# A nanobody against a short chain dehydrogenase-like protein

The target is the short chain dehydrogenase-like proteobacteria domain-containing protein from Erythrobacteraceae.

Target sequence: MGEARHVDWECQRDLPQGALNAHTFFVSQMLPIVREAIEDAACLSLTVALPPAGSDHDGWRKSLAGDLARTYAPKRVNIAGGEPGAALDRVLDYLKDAPGVTGHYVQAHD

Starting nanobody, numbered sequentially along the chain: QVQLQESGGGLVQPGGSLRLSCAASGSISSINFMGWYRQTPGNQRELVATISRKGHADYADSLKGRFTISRENAENTVYLQMNSLKPEDTAIYYCKYQSFDASYSNYRYWGQGTQVTVSS

A model of the two together, with the target as the first chain:
């Protein structure tokens, strides 16, 4: 009832190809929605779950995780990447229950 | 528990318009998406549009400009205005509700679907 809440925010679609295009699209179209969720008073922790992407996306994903965590401290904000499935679920569960873990980009691996 | 009530589907001629609505009731979370997906036989459901409580919308690229999603928060109702309908828009349209603040996990609810048929 007055419990701390964790939110797994799952990206609802594939992102455009290419790191610049994906970064631009996410920031313009989806980030306002993510910020709405983080800004809710009931939200104390949030992980953004993004589709799998090559290492050329690591830079923007890591930087965004850090910026969100700094902006919304003491709320924890992290980003996970991976296909829906058991590996991603393990990453999401870890980030949900890891006190002090914030501002990270964690990729799911088989 | 969340219950979804869909309406507004039907038969329409090419170039016509329809307006779908979906009302959510029950244990409505303070953080949620609502929206529509559609499905044709033999295919998986595909995104049409979603909208947050503050009105931030996301659309499938191919539908942008023809379809508009909107939301009335006082009644937890989402609307899909579909203009310039084409035969390829024929599908079952499913309302989706997704909660972000229940029990540390995402909760997804689907309506029963409403048929949209675009036929000359």
């Amino acid at each position: 009832m007055g419990e701390a809440r964790h939110v797994d925010w799952e990206c609802q679609r594939d992102l455009p190809q290419g790191a610049l295009n994906a970064h631009t699209f996410f920031v313009s179209q989806m980030l306002p929605i993510v910020r709405e969720a983080i800004e809710d008073a009931a939200c104390l922790s949030l992980t953004v779950a993004l589709p799998p992407a090559g290492s050329d996306h690591d830079g923007w994903r890591k930087s965004l995780a850090g910026d969100l965590a700094r902006t919304y401290a003491p709320k924890r904000v992290n980003i996970a990447g991976g296909e829906p499935g058991a590996a991603l679920d393990r990453v999401l569960d870890y980030l949900k229950d890891a006190p002090g873990v914030t501002g990270h980009y964690v990729q799911a691996h088989d | 528990q969340v219950q979804l009530q869909e309406s507004g589907g039907g038969l329409v001629q090419p170039g016509g318009s329809l307006r779908l609505s979906c009302a959510a009731s029950g244990s409505i979370s303070s953080i949620n998406f609502m929206g529509w997906y559609r499905q044709t036989p033999g295919n998986q459901r595909e995104l049409v549009a979603t909208i947050s409580r503050k009105g931030h919308a996301d659309y499938a690229d191919s539908l942008k400009g023809r379809f508009t999603i909107s939301r009335e928060n006082a009644e937890n109702t989402v609307y899909l205005q579909m203009n310039s309908l084409k035969p390829e828009d024929t599908a079952i349209y499913y309302c989706k509700y997704q909660s972000f603040d229940a029990s540390y996990s995402n909760y997804r609810y689907w309506g029963q679907g409403t048929q949209v048929t675009v036929s000359s």

All structures and outcomes here were computed from predicted models of the interface, not measured.

## Across the CDR loops

The first candidate was N106T, in the nanobody's CDR3. The starting design, which served as the baseline, had no reliably modelled position on the target, so N106 had no known partners. Computed binding went down. The complex remained uncertain, leaving no contacts to explain why.

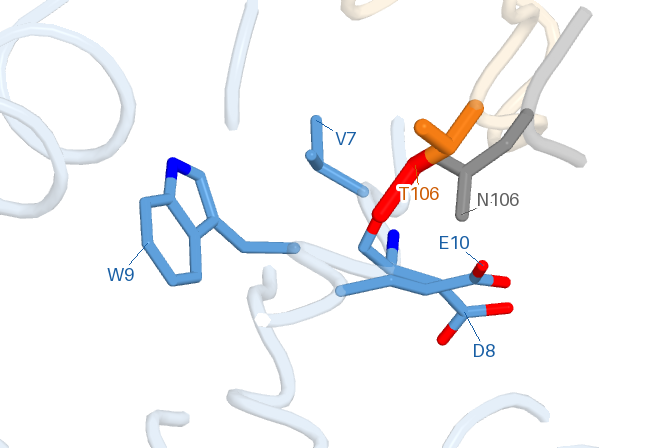
N106T beside target V7, D8, W9 and E10, with the old side chain gray, the new one orange and target residues blue. The close-ups each come from a single predicted structure, whose polar contacts are dashed; the text goes by what most predictions agree on, which may be fewer bonds.

Next came I31S+F33Y+R53S, spanning CDR1 and CDR2, again at positions without established contacts. The calculation disfavored the combination, and no trustworthy docking emerged.

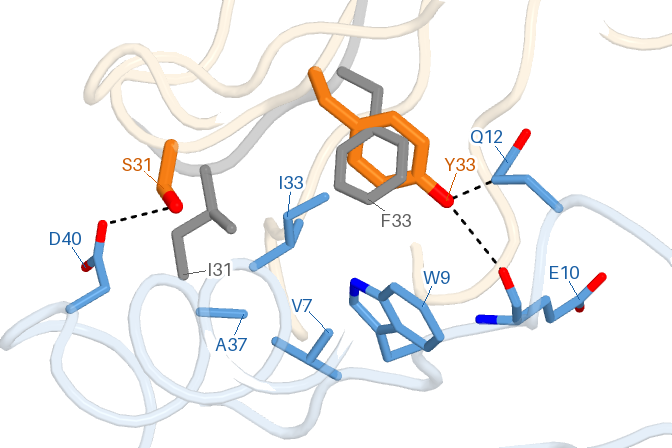
I31S and F33Y with target V7, W9, E10, Q12, I33, A37 and D40.

K54H exchanged a CDR2 lysine, its partners likewise unknown, for histidine. This was a predicted loss, with the nanobody's placement still unresolved.

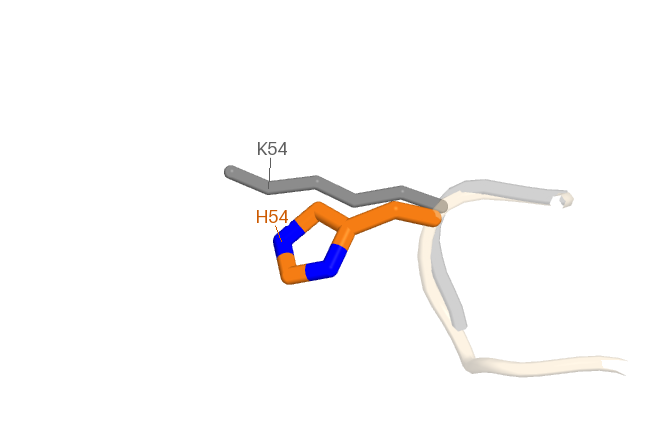
K54H, with the old binder laid onto the new pose and no target residue close enough to draw.

H56L+Y59D altered two more CDR2 residues that had no assigned contacts. The pair was expected to reduce affinity. It too failed to dock convincingly, so the starting sequence remained the baseline.

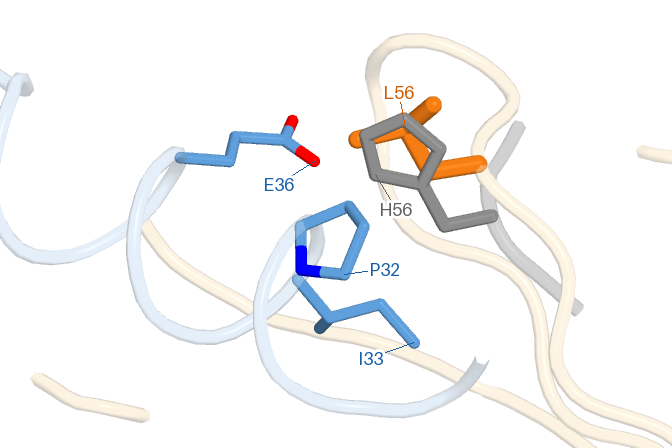
H56L with target P32, I33 and E36.

## CDR2 and CDR3

D58V+S103D removed an aspartate from CDR2 and added one to CDR3, where neither original residue had a defined partner. Computed binding went up sharply, and this candidate became the baseline. The nanobody now adopted a credible pose, with V58 against target R13 and D103 making no lasting contact. Valine may suit the hydrocarbon stretch of the arginine side chain, although the two replacements were not tested separately.

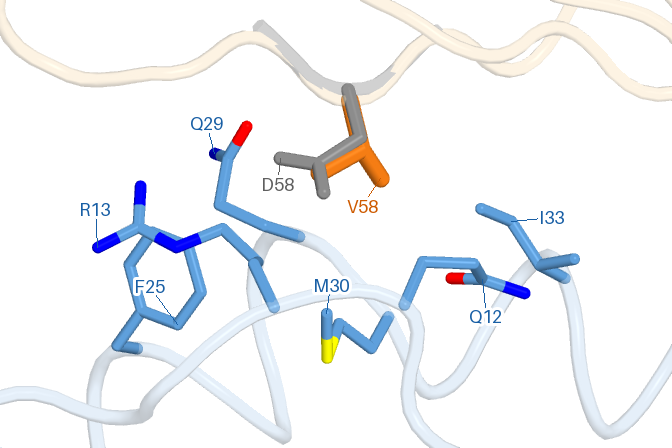
D58V with target Q12, R13, F25, Q29, M30 and I33.

V58W+F100W+D101W introduced three tryptophans. Nanobody V58 had rested on target R13, F100 had lain against V7 and D8, and D101 had grazed R5. The result was a large predicted loss, and the pose became unreliable. So much added bulk may have crowded the interface, but no single tryptophan could be blamed.

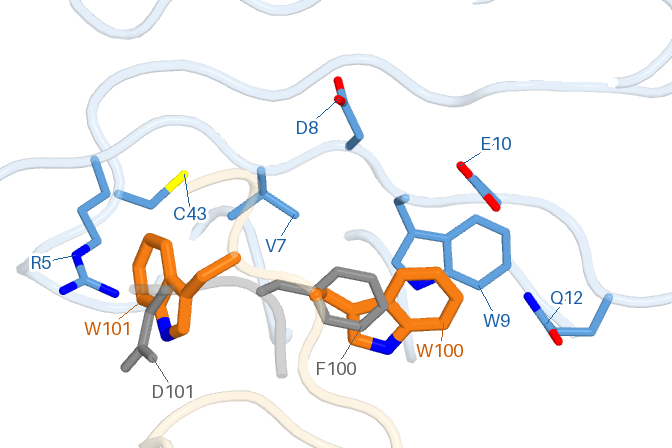
F100W and D101W with target R5, V7, D8, W9, E10, Q12 and C43.

S30R+F100Y replaced a CDR1 serine that hydrogen-bonded to target D40 and the phenylalanine lying on V7 and D8. Computed binding was essentially unchanged, so the baseline stayed. R30 leaned on D40 and formed a salt bridge with it, while Y100 lay against V7 and W9. Exchanging one polar contact and one aromatic ring for others may have been an even trade, or the effects may have cancelled.

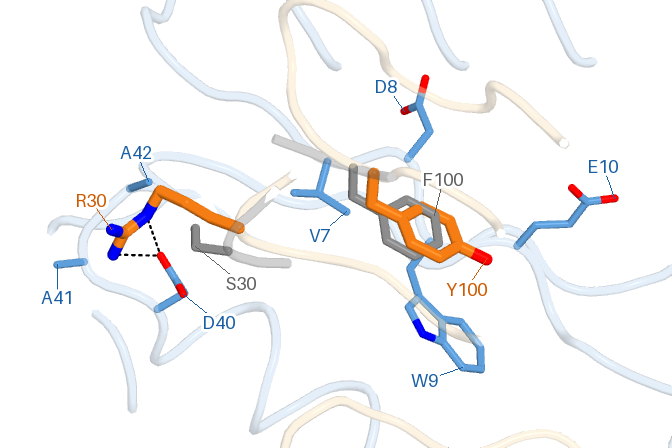
F100Y and S30R with target V7, D8, W9, E10, D40, A41 and A42.

Y104L took out a CDR3 tyrosine that lay against target K96. The candidate was predicted to bind more weakly. Leucine kept no consistent contact, suggesting that the longer, flatter ring was needed to reach the lysine.

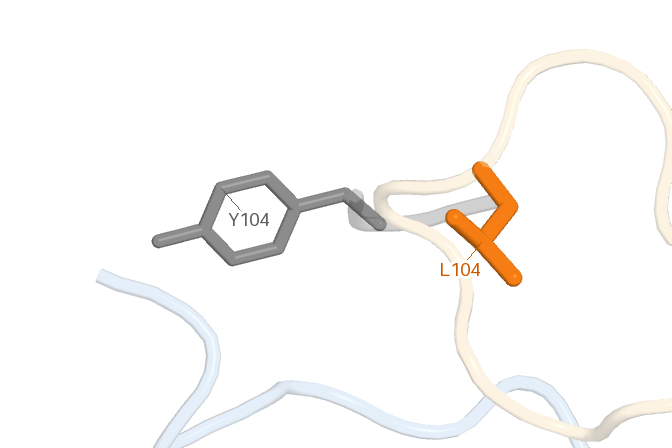
Y104L, with the old binder laid onto the new pose and no target residue within drawing range.

## CDR1 and the neighboring loops

In F33N+R108D, the nanobody gave up a phenylalanine nestled against target W9 and I33, and a CDR3 arginine salt-bridged to target E10. The calculation strongly disfavored this, and no dependable pose survived. Asparagine is a poor match for hydrophobic neighbors, and aspartate would be expected to repel E10, so either could have contributed.

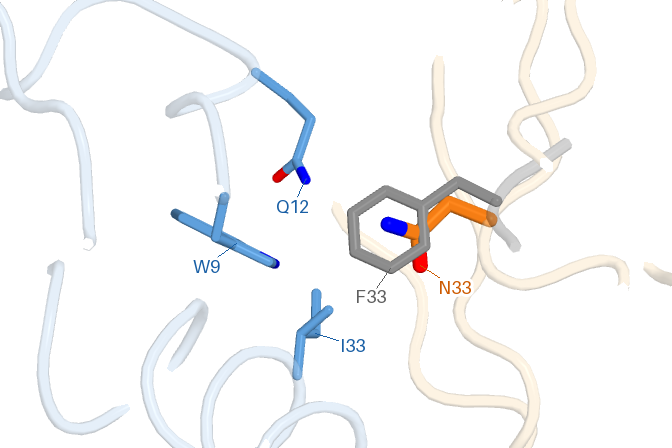
F33N with target W9, Q12 and I33, the variant laid onto the earlier design's pose.

S30H changed only the serine that hydrogen-bonded to target D40. Computed binding fell. Histidine merely brushed target R5, D40 and A42, and a new hydrogen bond from nanobody H56 to target E36 did not compensate. The ring apparently could not provide the polar contact with D40 that serine and arginine had both made.

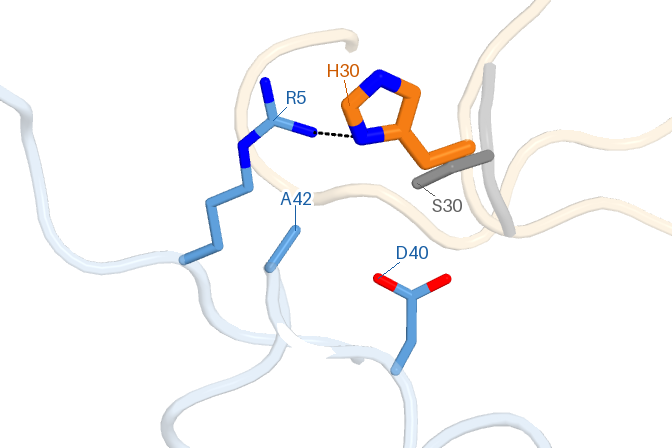
S30H with target R5, D40 and A42.

F33T+S52H+K54G touched two sites. Nanobody F33 sat on target W9 and I33, while S52 hydrogen-bonded to target E36, and K54 both lay against that glutamate and bonded to it through its backbone. The set was expected to reduce affinity greatly, and the docking became uncertain. A bulky histidine and a flexible glycine may have unsettled the loop around E36, though threonine could also have played a part.

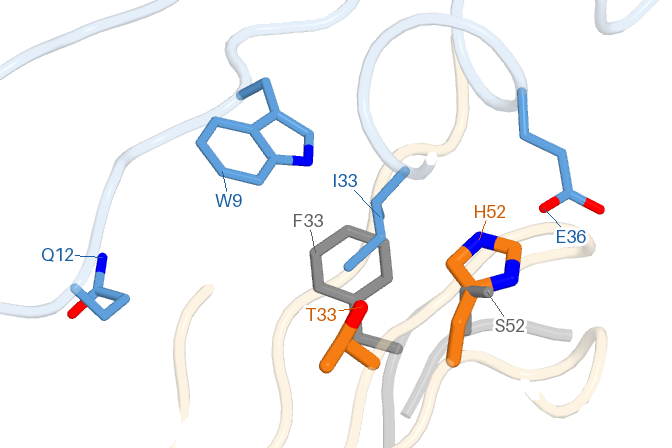
F33T and S52H with target W9, Q12, I33 and E36.

R53M+Y59Q+R108K followed. The backbones of nanobody R53 and Y59 had hydrogen-bonded to target E36 and R13, respectively, and R108 had paired with E10. This was another large predicted loss, with no reliable pose. The contacts did not readily explain it, since backbone bonds can survive a side-chain change and lysine keeps the positive charge.

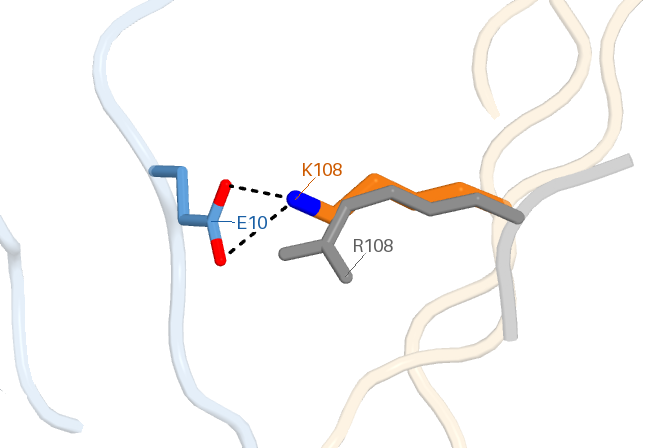
R108K with target E10.

F33I put a smaller, branched hydrophobic residue in place of the ring that contacted target W9 and I33. The candidate was predicted to bind much more tightly and became the baseline. The new isoleucine only skimmed target I33, but contacts appeared elsewhere: nanobody T50 settled against target Q12, Q98 hydrogen-bonded to E10, and A102 formed a backbone-to-backbone bond with H6. Phenylalanine may have been propping the surfaces apart, with isoleucine letting them close.

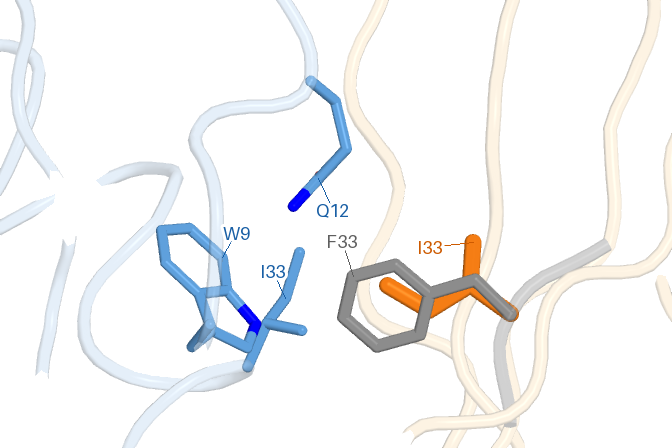
F33I with target W9, Q12 and I33.

## The target's N-terminal strand and its surroundings

F100L+A102R altered CDR3, where F100 now lay on target V7 and W9, and A102 rested on target H6 and K96 while bonding to the H6 backbone. Computed binding went down. L100 touched W9 and made a backbone-to-backbone bond with D8, R102 formed salt bridges with target D8 and D93, and nanobody D103 paired with R5. However, these positions no longer held V7, H6 or K96, and nanobody T50 stopped resting on Q12. The added charge pairs probably did not repay the loss of close fit.

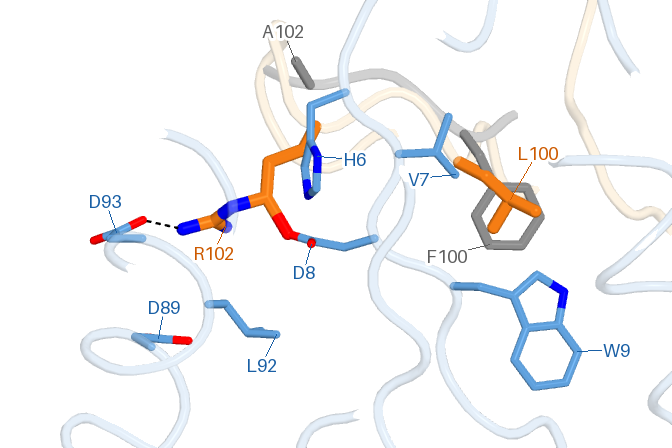
A102R and F100L with target H6, V7, D8, W9, D89, L92 and D93.

I31T made a CDR1 residue that contacted target A37 and D40 smaller and more polar. The calculation disfavored it. Threonine kept only A37, although nanobody Y37 gained a hydrogen bond to the backbone of target Q12 and A102 reached R5. Isoleucine's larger nonpolar surface seemed to fill this site better.

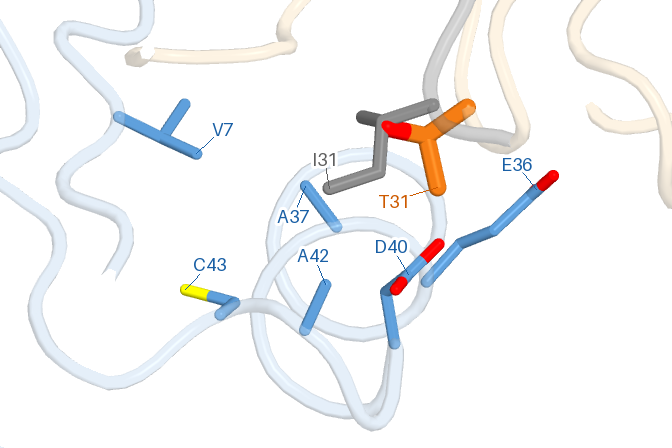
I31T with target V7, E36, A37, D40, A42 and C43.

S29D+F100W+N106T combined a replacement at the phenylalanine on target V7 and W9 with two at residues lacking stable contacts. It gave a predicted gain, and all three were carried into the baseline. D29 formed a salt bridge with target R5, while nanobody D101 lost its own. W100 covered V7 and D8, hydrogen-bonding to the D8 backbone and, through its own backbone, to R5. T106 just grazed D8.

Nanobody I31 also reached target V7, A42 and C43, while T50's packing on Q12 and Q98's bond to E10 disappeared. The charge pair and the indole NH, a donor that phenylalanine lacks, were plausible contributors, but neither was isolated. F100W and N106T had both appeared in disfavored candidates, so context probably mattered.

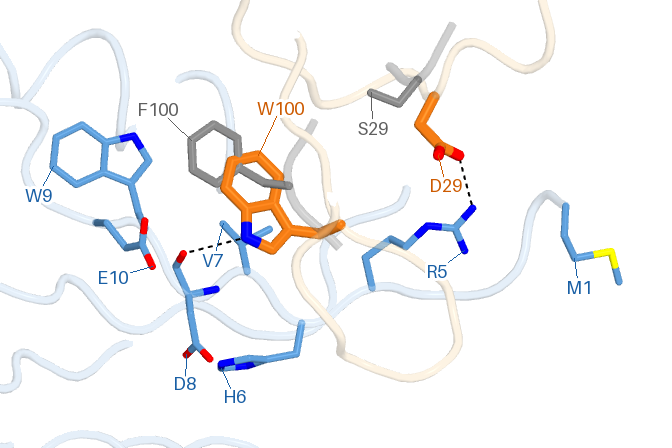
F100W and S29D with target M1, R5, H6, V7, D8, W9 and E10.

I33N+K54T replaced the nanobody isoleucine that lightly touched target W9, Q12 and I33, and the lysine that lay on and backbone-bonded to E36. Computed binding dropped steeply, and the pose could no longer be trusted. Polarity at position 33 or a branched side chain in the CDR2 turn could each have been responsible.

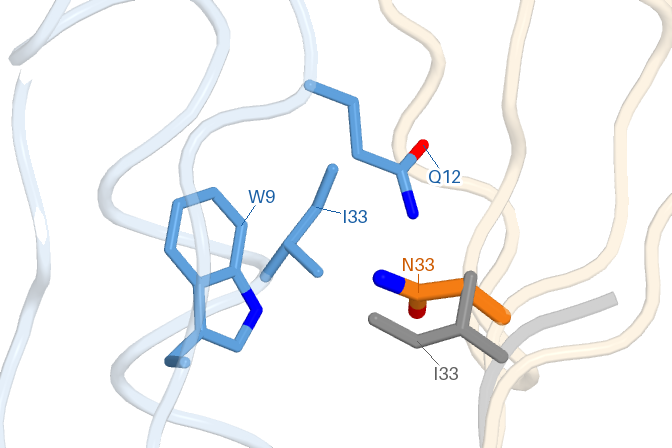
I33N with target W9, Q12 and I33.

V58D+W100F restored two starting residues. Nanobody V58 had been tucked against target Q12, R13 and M30, and W100 had engaged R5, V7 and D8. The candidate was predicted to bind far more weakly. The pose shifted: D58 salt-bridged to R13 and touched M30, while F100 contacted only W9.

Nanobody I33 gained packing on target I33, nanobody K96 bonded to Q12, and D101 regained R5. Meanwhile, nanobody I31 lost V7, T50 lost its hydrogen bond to Q12, and D61 lost its salt bridge with R13. A charge beside M30 and the missing indole may both have cost more than the new contacts returned.

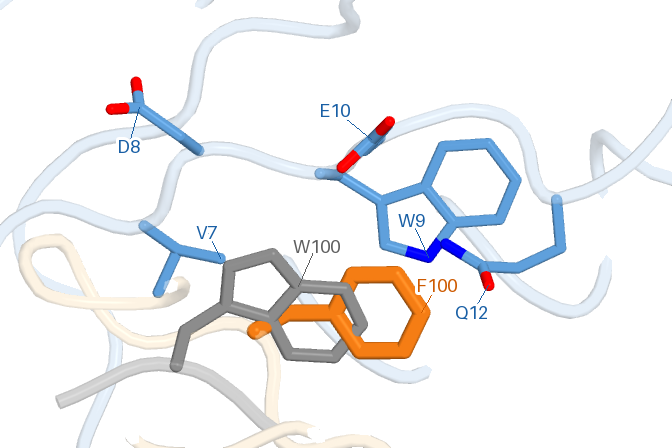
W100F with target V7, D8, W9, E10 and Q12, the old binder laid onto the new pose.

## The whole interface

The best design carried S29D+F33I+D58V+F100W+S103D+N106T. It had a confidently modelled interface and was predicted to bind far more tightly than the starting nanobody.

Final sequence: QVQLQESGGGLVQPGGSLRLSCAASGSIDSINIMGWYRQTPGNQRELVATISRKGHAVYADSLKGRFTISRENAENTVYLQMNSLKPEDTAIYYCKYQSWDADYSTYRYWGQGTQVTVSS

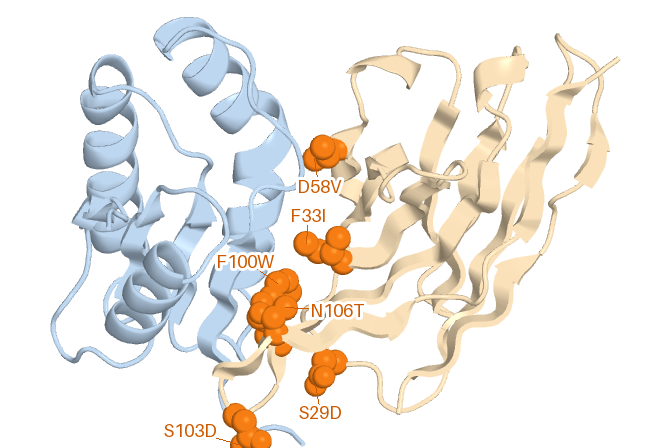
The final complex, with the target pale blue, the nanobody pale orange and side chains that differ from the start as orange spheres.

Along the target's N-terminal strand, the predictions favored a nanobody with an acid at 29 facing R5, tryptophan at 100 over V7 and D8, and arginine at 108 facing E10. Small, uncharged or nonpolar residues served elsewhere: valine at 58 against target Q12, R13 and M30, serine at 52 for E36, and an intact CDR2 turn whose backbone also held E36. Framework L47 and D61 helped enclose target R13. These preferences came from combined replacements or from the final model's contacts.

Single replacements gave firmer evidence. The calculation preferred serine at nanobody 30 to bond with target D40, isoleucine at 31 beside A37, and tyrosine at 104 against K96. Its clearest preference was for isoleucine over phenylalanine at 33, where less bulk seemed to let the rest of the interface close.

The predictions argued against histidine at 30, threonine at 31 and leucine at 104. More tentatively, they disfavored polar residues at 33, replacing K54 or R108, and introducing several tryptophans at once. Extra salt bridges brought no predicted benefit when they came at the expense of close packing.